Side-chain requirements of a minibinder against the response regulator Rcp1

The target was the bacterial response regulator Rcp1, with the sequence: MQRDRTVGRPMEILLVEDSLTAARLTMATLRGGHLQHRITWVPNGEEAIEFVFQRGKFSRAPRPDLILLDLGLPKRDGREVLQEIKADPDLLQIPIVVLTASTSEEDRIVSERLKVESYLTKPIDMNRFLEVIKELSRFWRADMILPGPAASSQQSG

The starting design was a minibinder of 93 residues: SEEESEEEIFNLLDEAVELAYEYLENADDEETSKEIKEKILEILRELMELVDNDVYTDLTFYYYAIKETDDPEERKELIKELIEYLKELLEEL

This is the structural model for those sequences.
Amino acid sequence: MQRDRTVGRPMEILLVEDSLTAARLTMATLRGGHLQHRITWVPNGEEAIEFVFQRGKFSRAPRPDLILLDLGLPKRDGREVLQEIKADPDLLQIPIVVLTASTSEEDRIVSERLKVESYLTKPIDMNRFLEVIKELSRFWRADMILPGPAASSQQSG
Amino acid sequence: SEEESEEEIFNLLDEAVELAYEYLENADDEETSKEIKEKILEILRELMELVDNDVYTDLTFYYYAIKETDDPEERKELIKELIEYLKELLEEL
């Protein structure tokens, strides 16, 4: 149910990615613009599960609005993370976007018919990310501040 | 109480800054710097349970970045970044 608020909140994004270099690149790319979405990075599937279920050190963590999930995580397959999240009826409302290393990998993963909402090929392009946000419009609440183009660029028109 | 929680956060931040400087002073001593790194990580874990929102997100980044890197030069740069970040937080308190 949507509730009216005078102040919006940033979208909470969980990035599950085992590479520090890839995580930094993704976070730097997605920090663009004036919109205040937050990106929390965890390096593996076990930490992702702890975060989403708010266990241990994540007991005060905000519930994610969007999960960016790399399936190729070491030791804990991202498919296991996906399965556990999708098995919980309270978490089914969180869209999951799979991160892929190439468009050919994306085509293979799409054929697996995983219960995910969309796909992004790494390295993530901000324009492509914004397109995915628009594709997933049914998931966003009225109180969320959505990612968008940098506010300073709006004056060029 | 909020006042007690804010004082605890301030003390942990202040201790983390001191440990981060100590890390940089001892970076060439593998045993000493490893011990200091573990103390920094423990404080970051404690802070993660006390803070919220943007601070939580940033501390989580530094916790995993420092924990997961195997490159000593990269860790030194991360510790320098952490010092700058923690000092900004202290100015807000």

All structures and binding outcomes described here were computed rather than measured. The site centred on a target strand running from R38 to V42. On one side lay the target's helical residues L20, R24 and M27, and on the other its P43, E47, F51 and a loop from K57 to P62. The binder laid its third helix against the strand, with its second helix beside the loop and its fourth near target R24. Each variant was made from, and compared with, the current lead, the best design up to that point.

The first variant changed R to V at position 45, D to L at position 52 and Y to K at position 64. After these mutations, the binder was predicted to bind far more loosely, and it could not be placed reliably on the target. Binder R45 had sat near the like charge of target K57, loop residue D52 had grazed target R60, and Y64 had lain against target W41, V42, P43, E47 and F58. This variant alone could not apportion the loss.

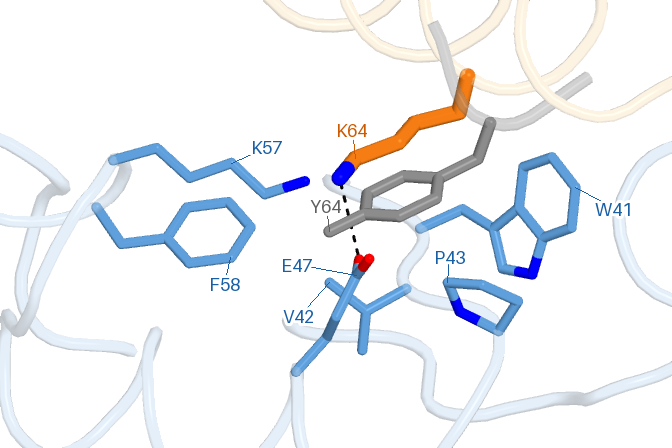
Y to K at position 64 near target W41, P43, E47 and F58, with the old side chain gray, the new one orange and target residues blue. Only one of the repeated predictions is pictured each time, with dashes for its possible hydrogen bonds; the discussion ignores those that don't recur across predictions.

The second variant carried only Y to K at position 64, in the third helix. The predicted result was that binding deteriorated sharply, again with no dependable pose. Tyrosine had both packed against the patch around target V42 and hydrogen-bonded to target E47. Lysine might in principle pair with that glutamate, but it probably could not replace the broad surface of the ring. This mutation was sufficient to produce a loss like the preceding one.

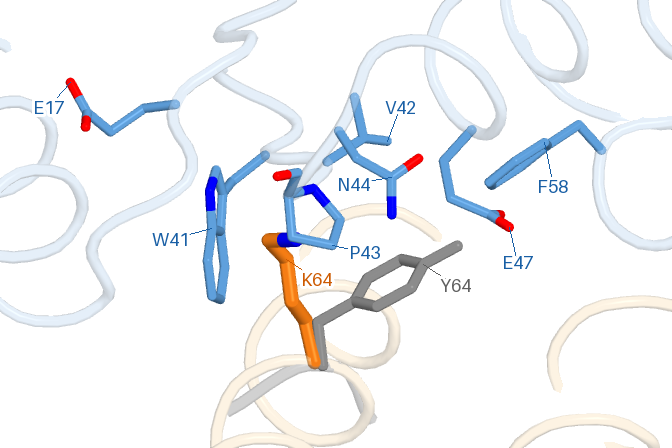
Y to K at position 64, laid onto the earlier pose, with target W41, V42, P43, E47 and F58.

Next came E to D at position 46, in the second helix. Against the current lead, its computed binding was about equivalent. Neither acid held a steady contact with the target. A salt bridge appeared elsewhere, between binder D58 and target R31, without evident benefit, and the mutation was not kept.

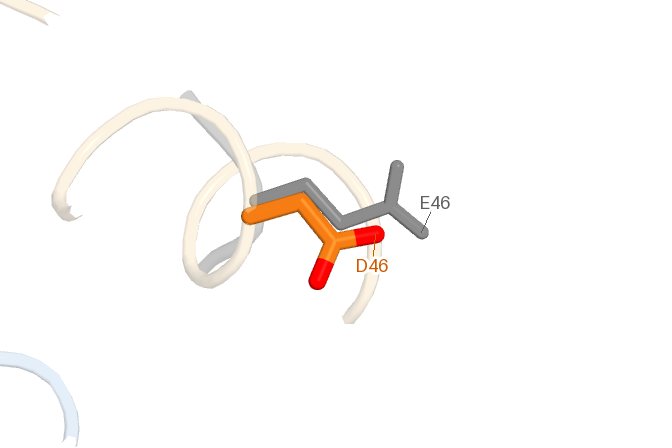
E to D at position 46, with no target residue close enough to be drawn.

With the current lead as the baseline, E to Y at position 49 kept predicted affinity about level. This second-helix position retained its backbone hydrogen bond to target R60, while the tyrosine settled against target G56 and K57 and hydrogen-bonded to the K57 backbone. Binder R45 and N53 also gained packing, on target K57 and P62 respectively. The contacts did not explain why these additions brought no gain, and the lead was unchanged.

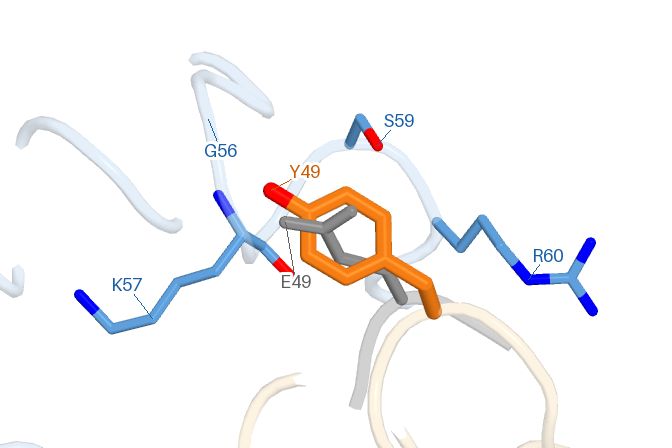
E to Y at position 49, with target G56, K57, S59 and R60.

Owing to the next mutation, A to L at position 65, the modelled interaction was severely undermined. The alanine, in the third helix, had rested directly on target L20, and with leucine no credible bound arrangement was found. The likely reading was that the space accommodated a methyl group but not a larger branched chain, even though the partner was hydrophobic.

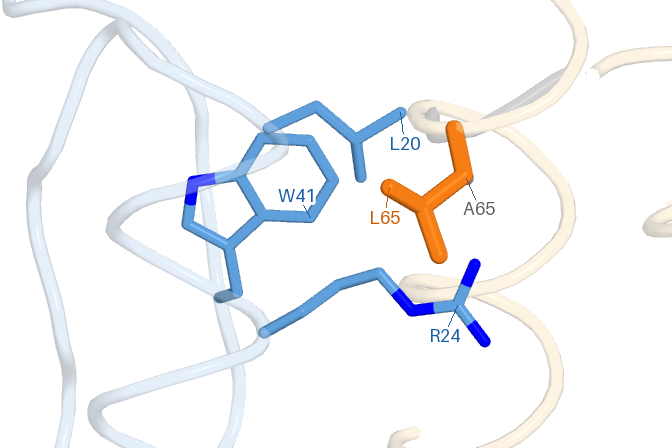
A to L at position 65, laid onto the earlier pose, with target L20, R24 and W41.

Another variant combined R to V at position 45, T to Q at position 60 and E to K at position 81. What these did to predicted binding was weaken it greatly, leaving the pose uncertain. Binder T60, in the third helix, had packed against target T40, and binder E81, in the fourth, had formed a salt bridge with target R24. Crowding by glutamine and repulsion from the reversed charge were both plausible, but no mutation was isolated. The starting design remained the lead.

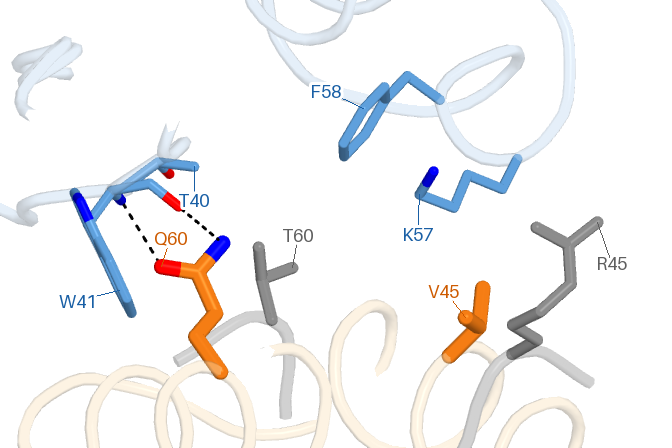
T to Q at position 60 and R to V at position 45, with target T40, W41, K57 and F58.

After N to Q at position 53, at the start of the third helix, the binder was predicted to bind more tightly. Asparagine had packed against target R38 and hydrogen-bonded to it. Glutamine, longer by a methylene, gave up that bond and lay against both target R38 and P62. Binder M48 and V51 gained backbone hydrogen bonds to target R60, and binder Y56 reached target P62, so the benefit may have come from better seating against the whole loop. This variant became the current lead.

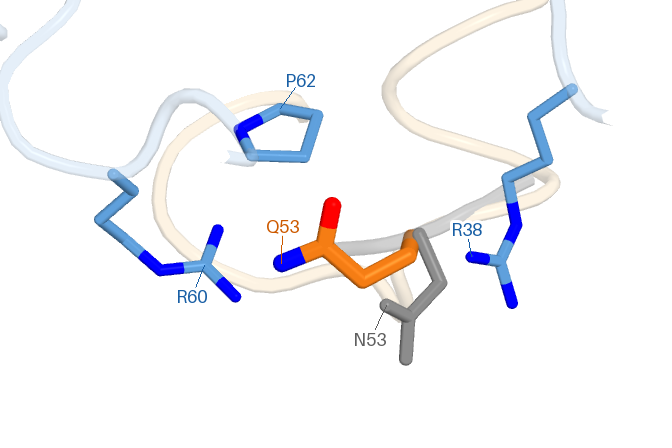
N to Q at position 53, with target R38, R60 and P62.

For D to S at position 54, the next residue along, the prediction was that binding deteriorated. Aspartate had formed a salt bridge with target R38, which the short, neutral serine hardly reached. The backbone bonds from binder M48 and V51 to target R60 also disappeared. A new hydrogen bond from binder Q53 to target R38 and packing of binder Y56 on target F58 apparently did not compensate, and the aspartate stayed.

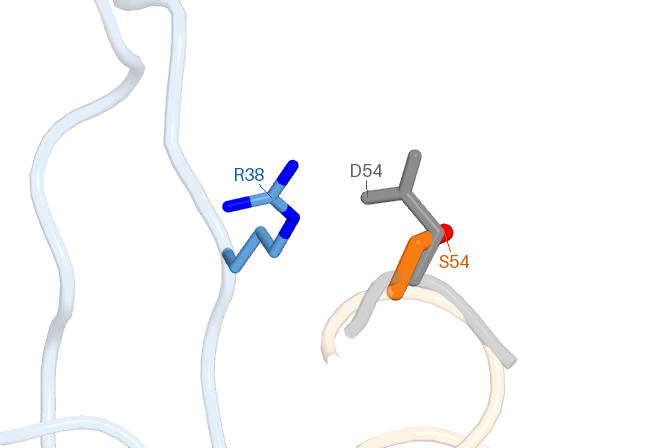
D to S at position 54, with target R38.

Set against the current lead, E to F at position 49 was roughly equivalent in computed binding and was not adopted. The ring leaned on target K57, and the backbone hydrogen bond to target R60 persisted. Glutamate, tyrosine and phenylalanine had thus behaved alike, suggesting that this position contributed mainly through its backbone.

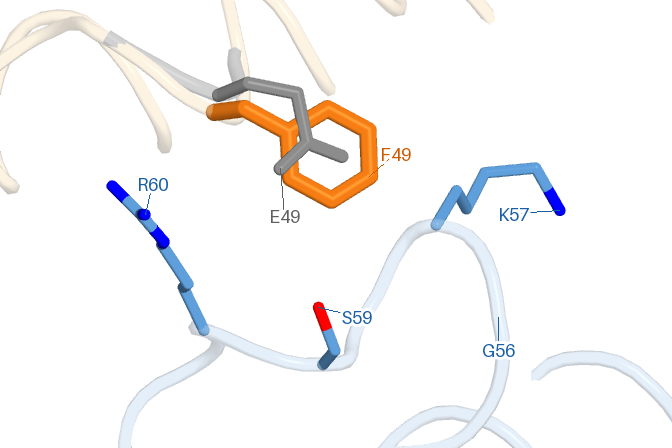
E to F at position 49, with target G56, K57, S59 and R60.

The following variant changed E to T at position 49, Y to K at position 56 and E to R at position 81. Relative to the current lead, it lowered predicted affinity steeply, gave no trustworthy pose and was discarded. Binder Y56, in the third helix, had packed along target R60, A61 and P62. Lysine removed that ring and would bring a positive charge near target R60, while arginine at 81 would face target R24. Both variants that reversed the charge at 81 fared badly, but each carried other mutations, so the cause remained open.

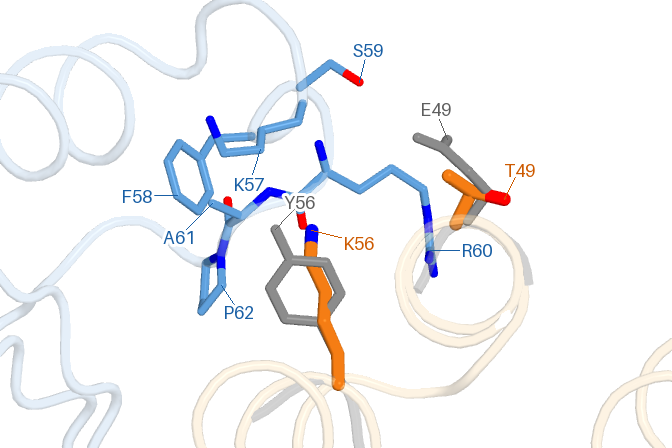
Y to K at position 56 and E to T at position 49, laid onto the earlier pose, with target K57 to P62.

As a result of R to L at position 45, the modelled interaction was greatly reinforced. In the current lead this second-helix arginine had no stable contact, whereas leucine packed against target K57. A lysine offers a hydrocarbon stem as well as a charged tip, and leucine probably exploited the stem while removing a nearby like charge. Valine had been tried here only alongside other mutations, which could have masked any benefit. The leucine was carried forward with Q53.

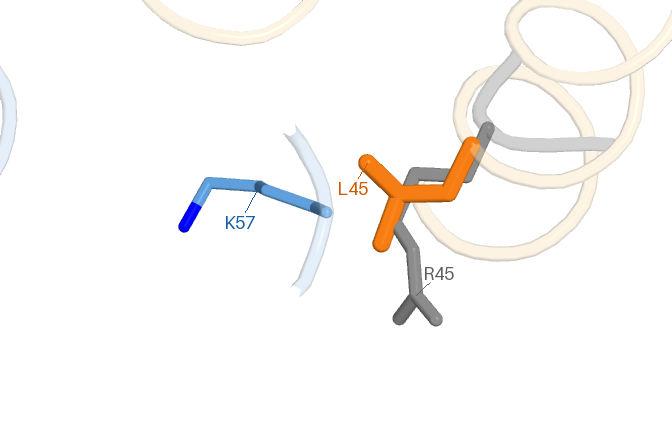
R to L at position 45, with target K57.

After V to A at position 55, T to S at position 57 and L to I at position 78, the binder was expected to bind more tightly. In the third helix, threonine 57 had packed against target R38 and T40, and serine kept the first contact while hydrogen-bonding to T40. Position 55 made no steady contact with either side chain, and position 78, in the fourth helix, only brushed target L20 and R24 throughout. Binder Q53 lost its packing on target P62 and a hydrogen bond to the target R60 backbone. Serine made the most visible change of the three, but the gain belonged to the set, and all were carried forward.

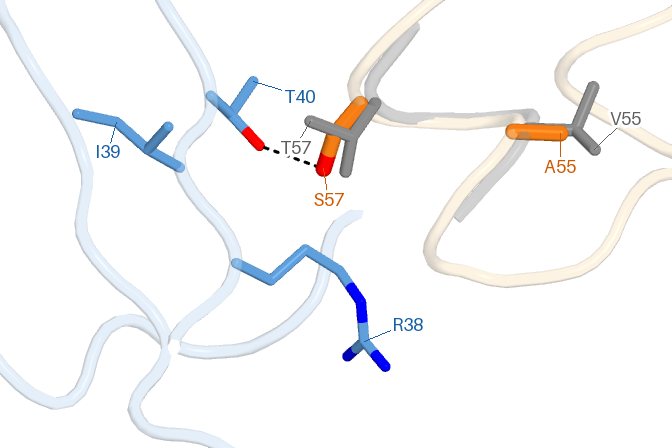
T to S at position 57 and V to A at position 55, with target R38, I39 and T40.

The conclusion for L to I at position 50 was that predicted binding held steady. This second-helix leucine had only skimmed target R60, and isoleucine made no lasting contact, so there was presumably little to lose. Binder S57 gained packing on target T40, but the lead stood.

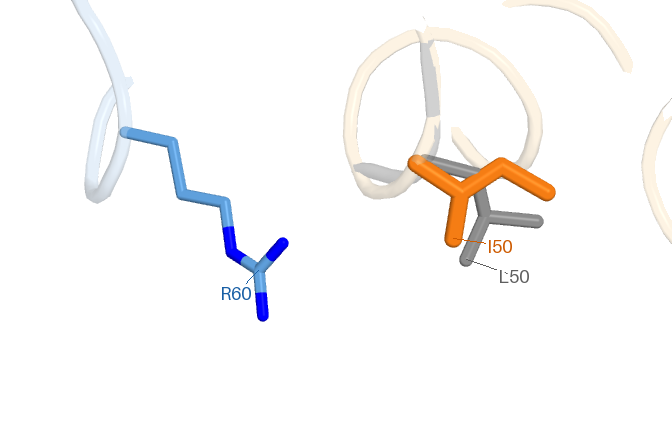
L to I at position 50, with target R60.

A further variant combined Q to Y at position 53, E to L at position 68 and E to L at position 74. Compared with the current lead, it was predicted to be about equivalent. Tyrosine spread over target R38, R60 and P62 and hydrogen-bonded to the R60 backbone, where glutamine had touched only R38. Binder position 68 still packed on target P43, position 74 still grazed target L20, and S57 gained packing on target T40. The extra contact brought no clear net advantage, and none of the mutations was retained.

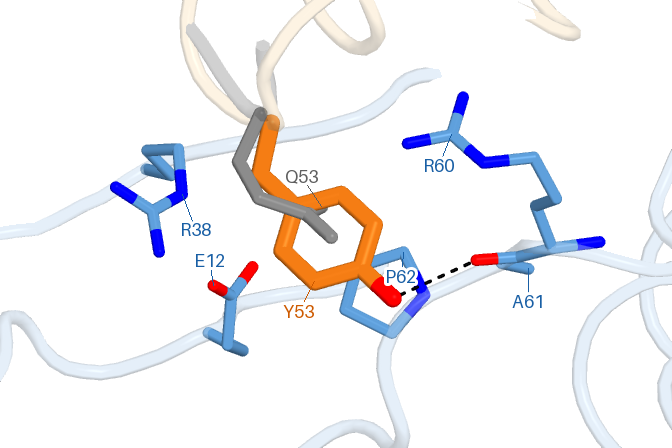
Q to Y at position 53, with target R38, R60, A61 and P62.

Taking the current lead as the baseline, E to N at position 68 left expected affinity about where it was. The glutamate, late in the third helix, had rested on target P43, which the shorter asparagine scarcely reached. That contact therefore seemed peripheral, and the lead did not change.

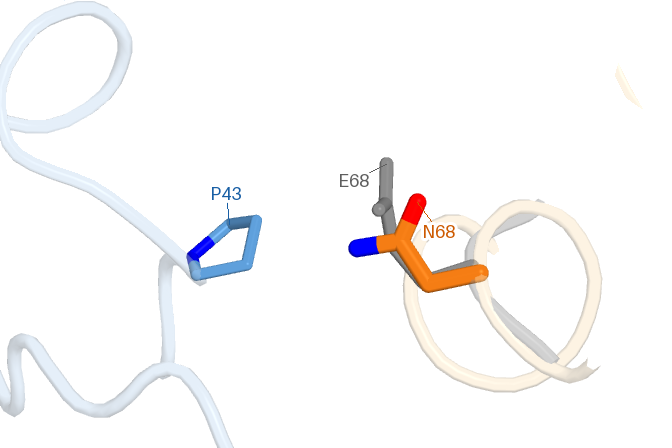
E to N at position 68, with target P43.

With E to D at position 74, the modelled interaction was essentially undisturbed. Shortening this fourth-helix acid removed only a glancing contact with target L20, which probably contributed little. The mutation was not kept.

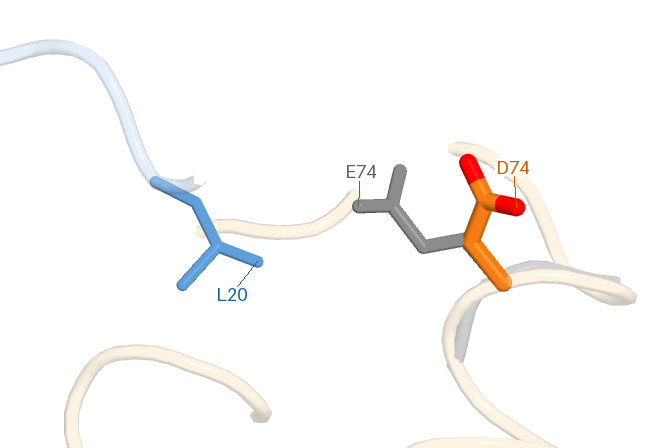
E to D at position 74, with target L20.

The best design overall carried L45, Q53, A55, S57 and I78. It had a confidently modelled interface and was predicted to bind far better than the starting design.

Its sequence was: SEEESEEEIFNLLDEAVELAYEYLENADDEETSKEIKEKILEILLELMELVDQDAYSDLTFYYYAIKETDDPEERKEIIKELIEYLKELLEEL

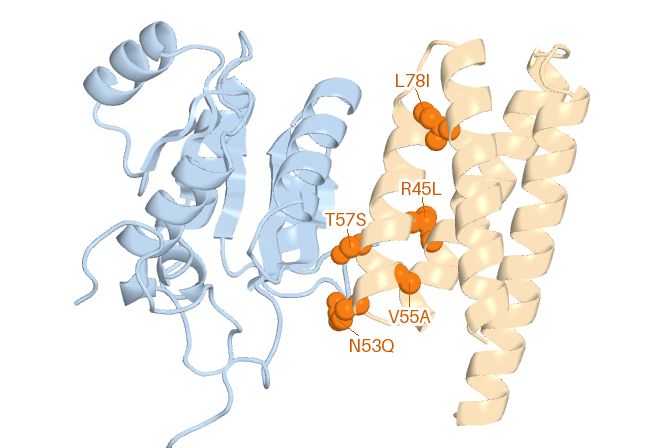
The whole final complex, with the target pale blue, the binder pale orange and the side chains that differ from the start as orange spheres.

Taken together, the predictions favored an interface carried by the binder's third helix. The clearest preferences there were tyrosine at 64 for the patch around target V42 and E47, a small residue at 65 against target L20, and an acid at 54 for target R38. Glutamine was preferred to asparagine at 53, and serine at 57 belonged to a favorable combination. Binder F61 covered target L20, R24, M27 and W41, binder Y56 lined the target loop, and binder T60 met target T40, although none was tested alone. From the flanking helices, the models favored leucine at 45 against target K57, and retained backbone hydrogen bonds from positions 48, 49 and 51 to target R60 and the salt bridge from E81 to target R24. They argued against lysine at 64, bulk at 65 and loss of the charge at 54 and, less directly, against positive charges facing the target's basic residues. Aromatic rings at 49 and modest changes at 46, 50, 68 and 74 offered no predicted gain.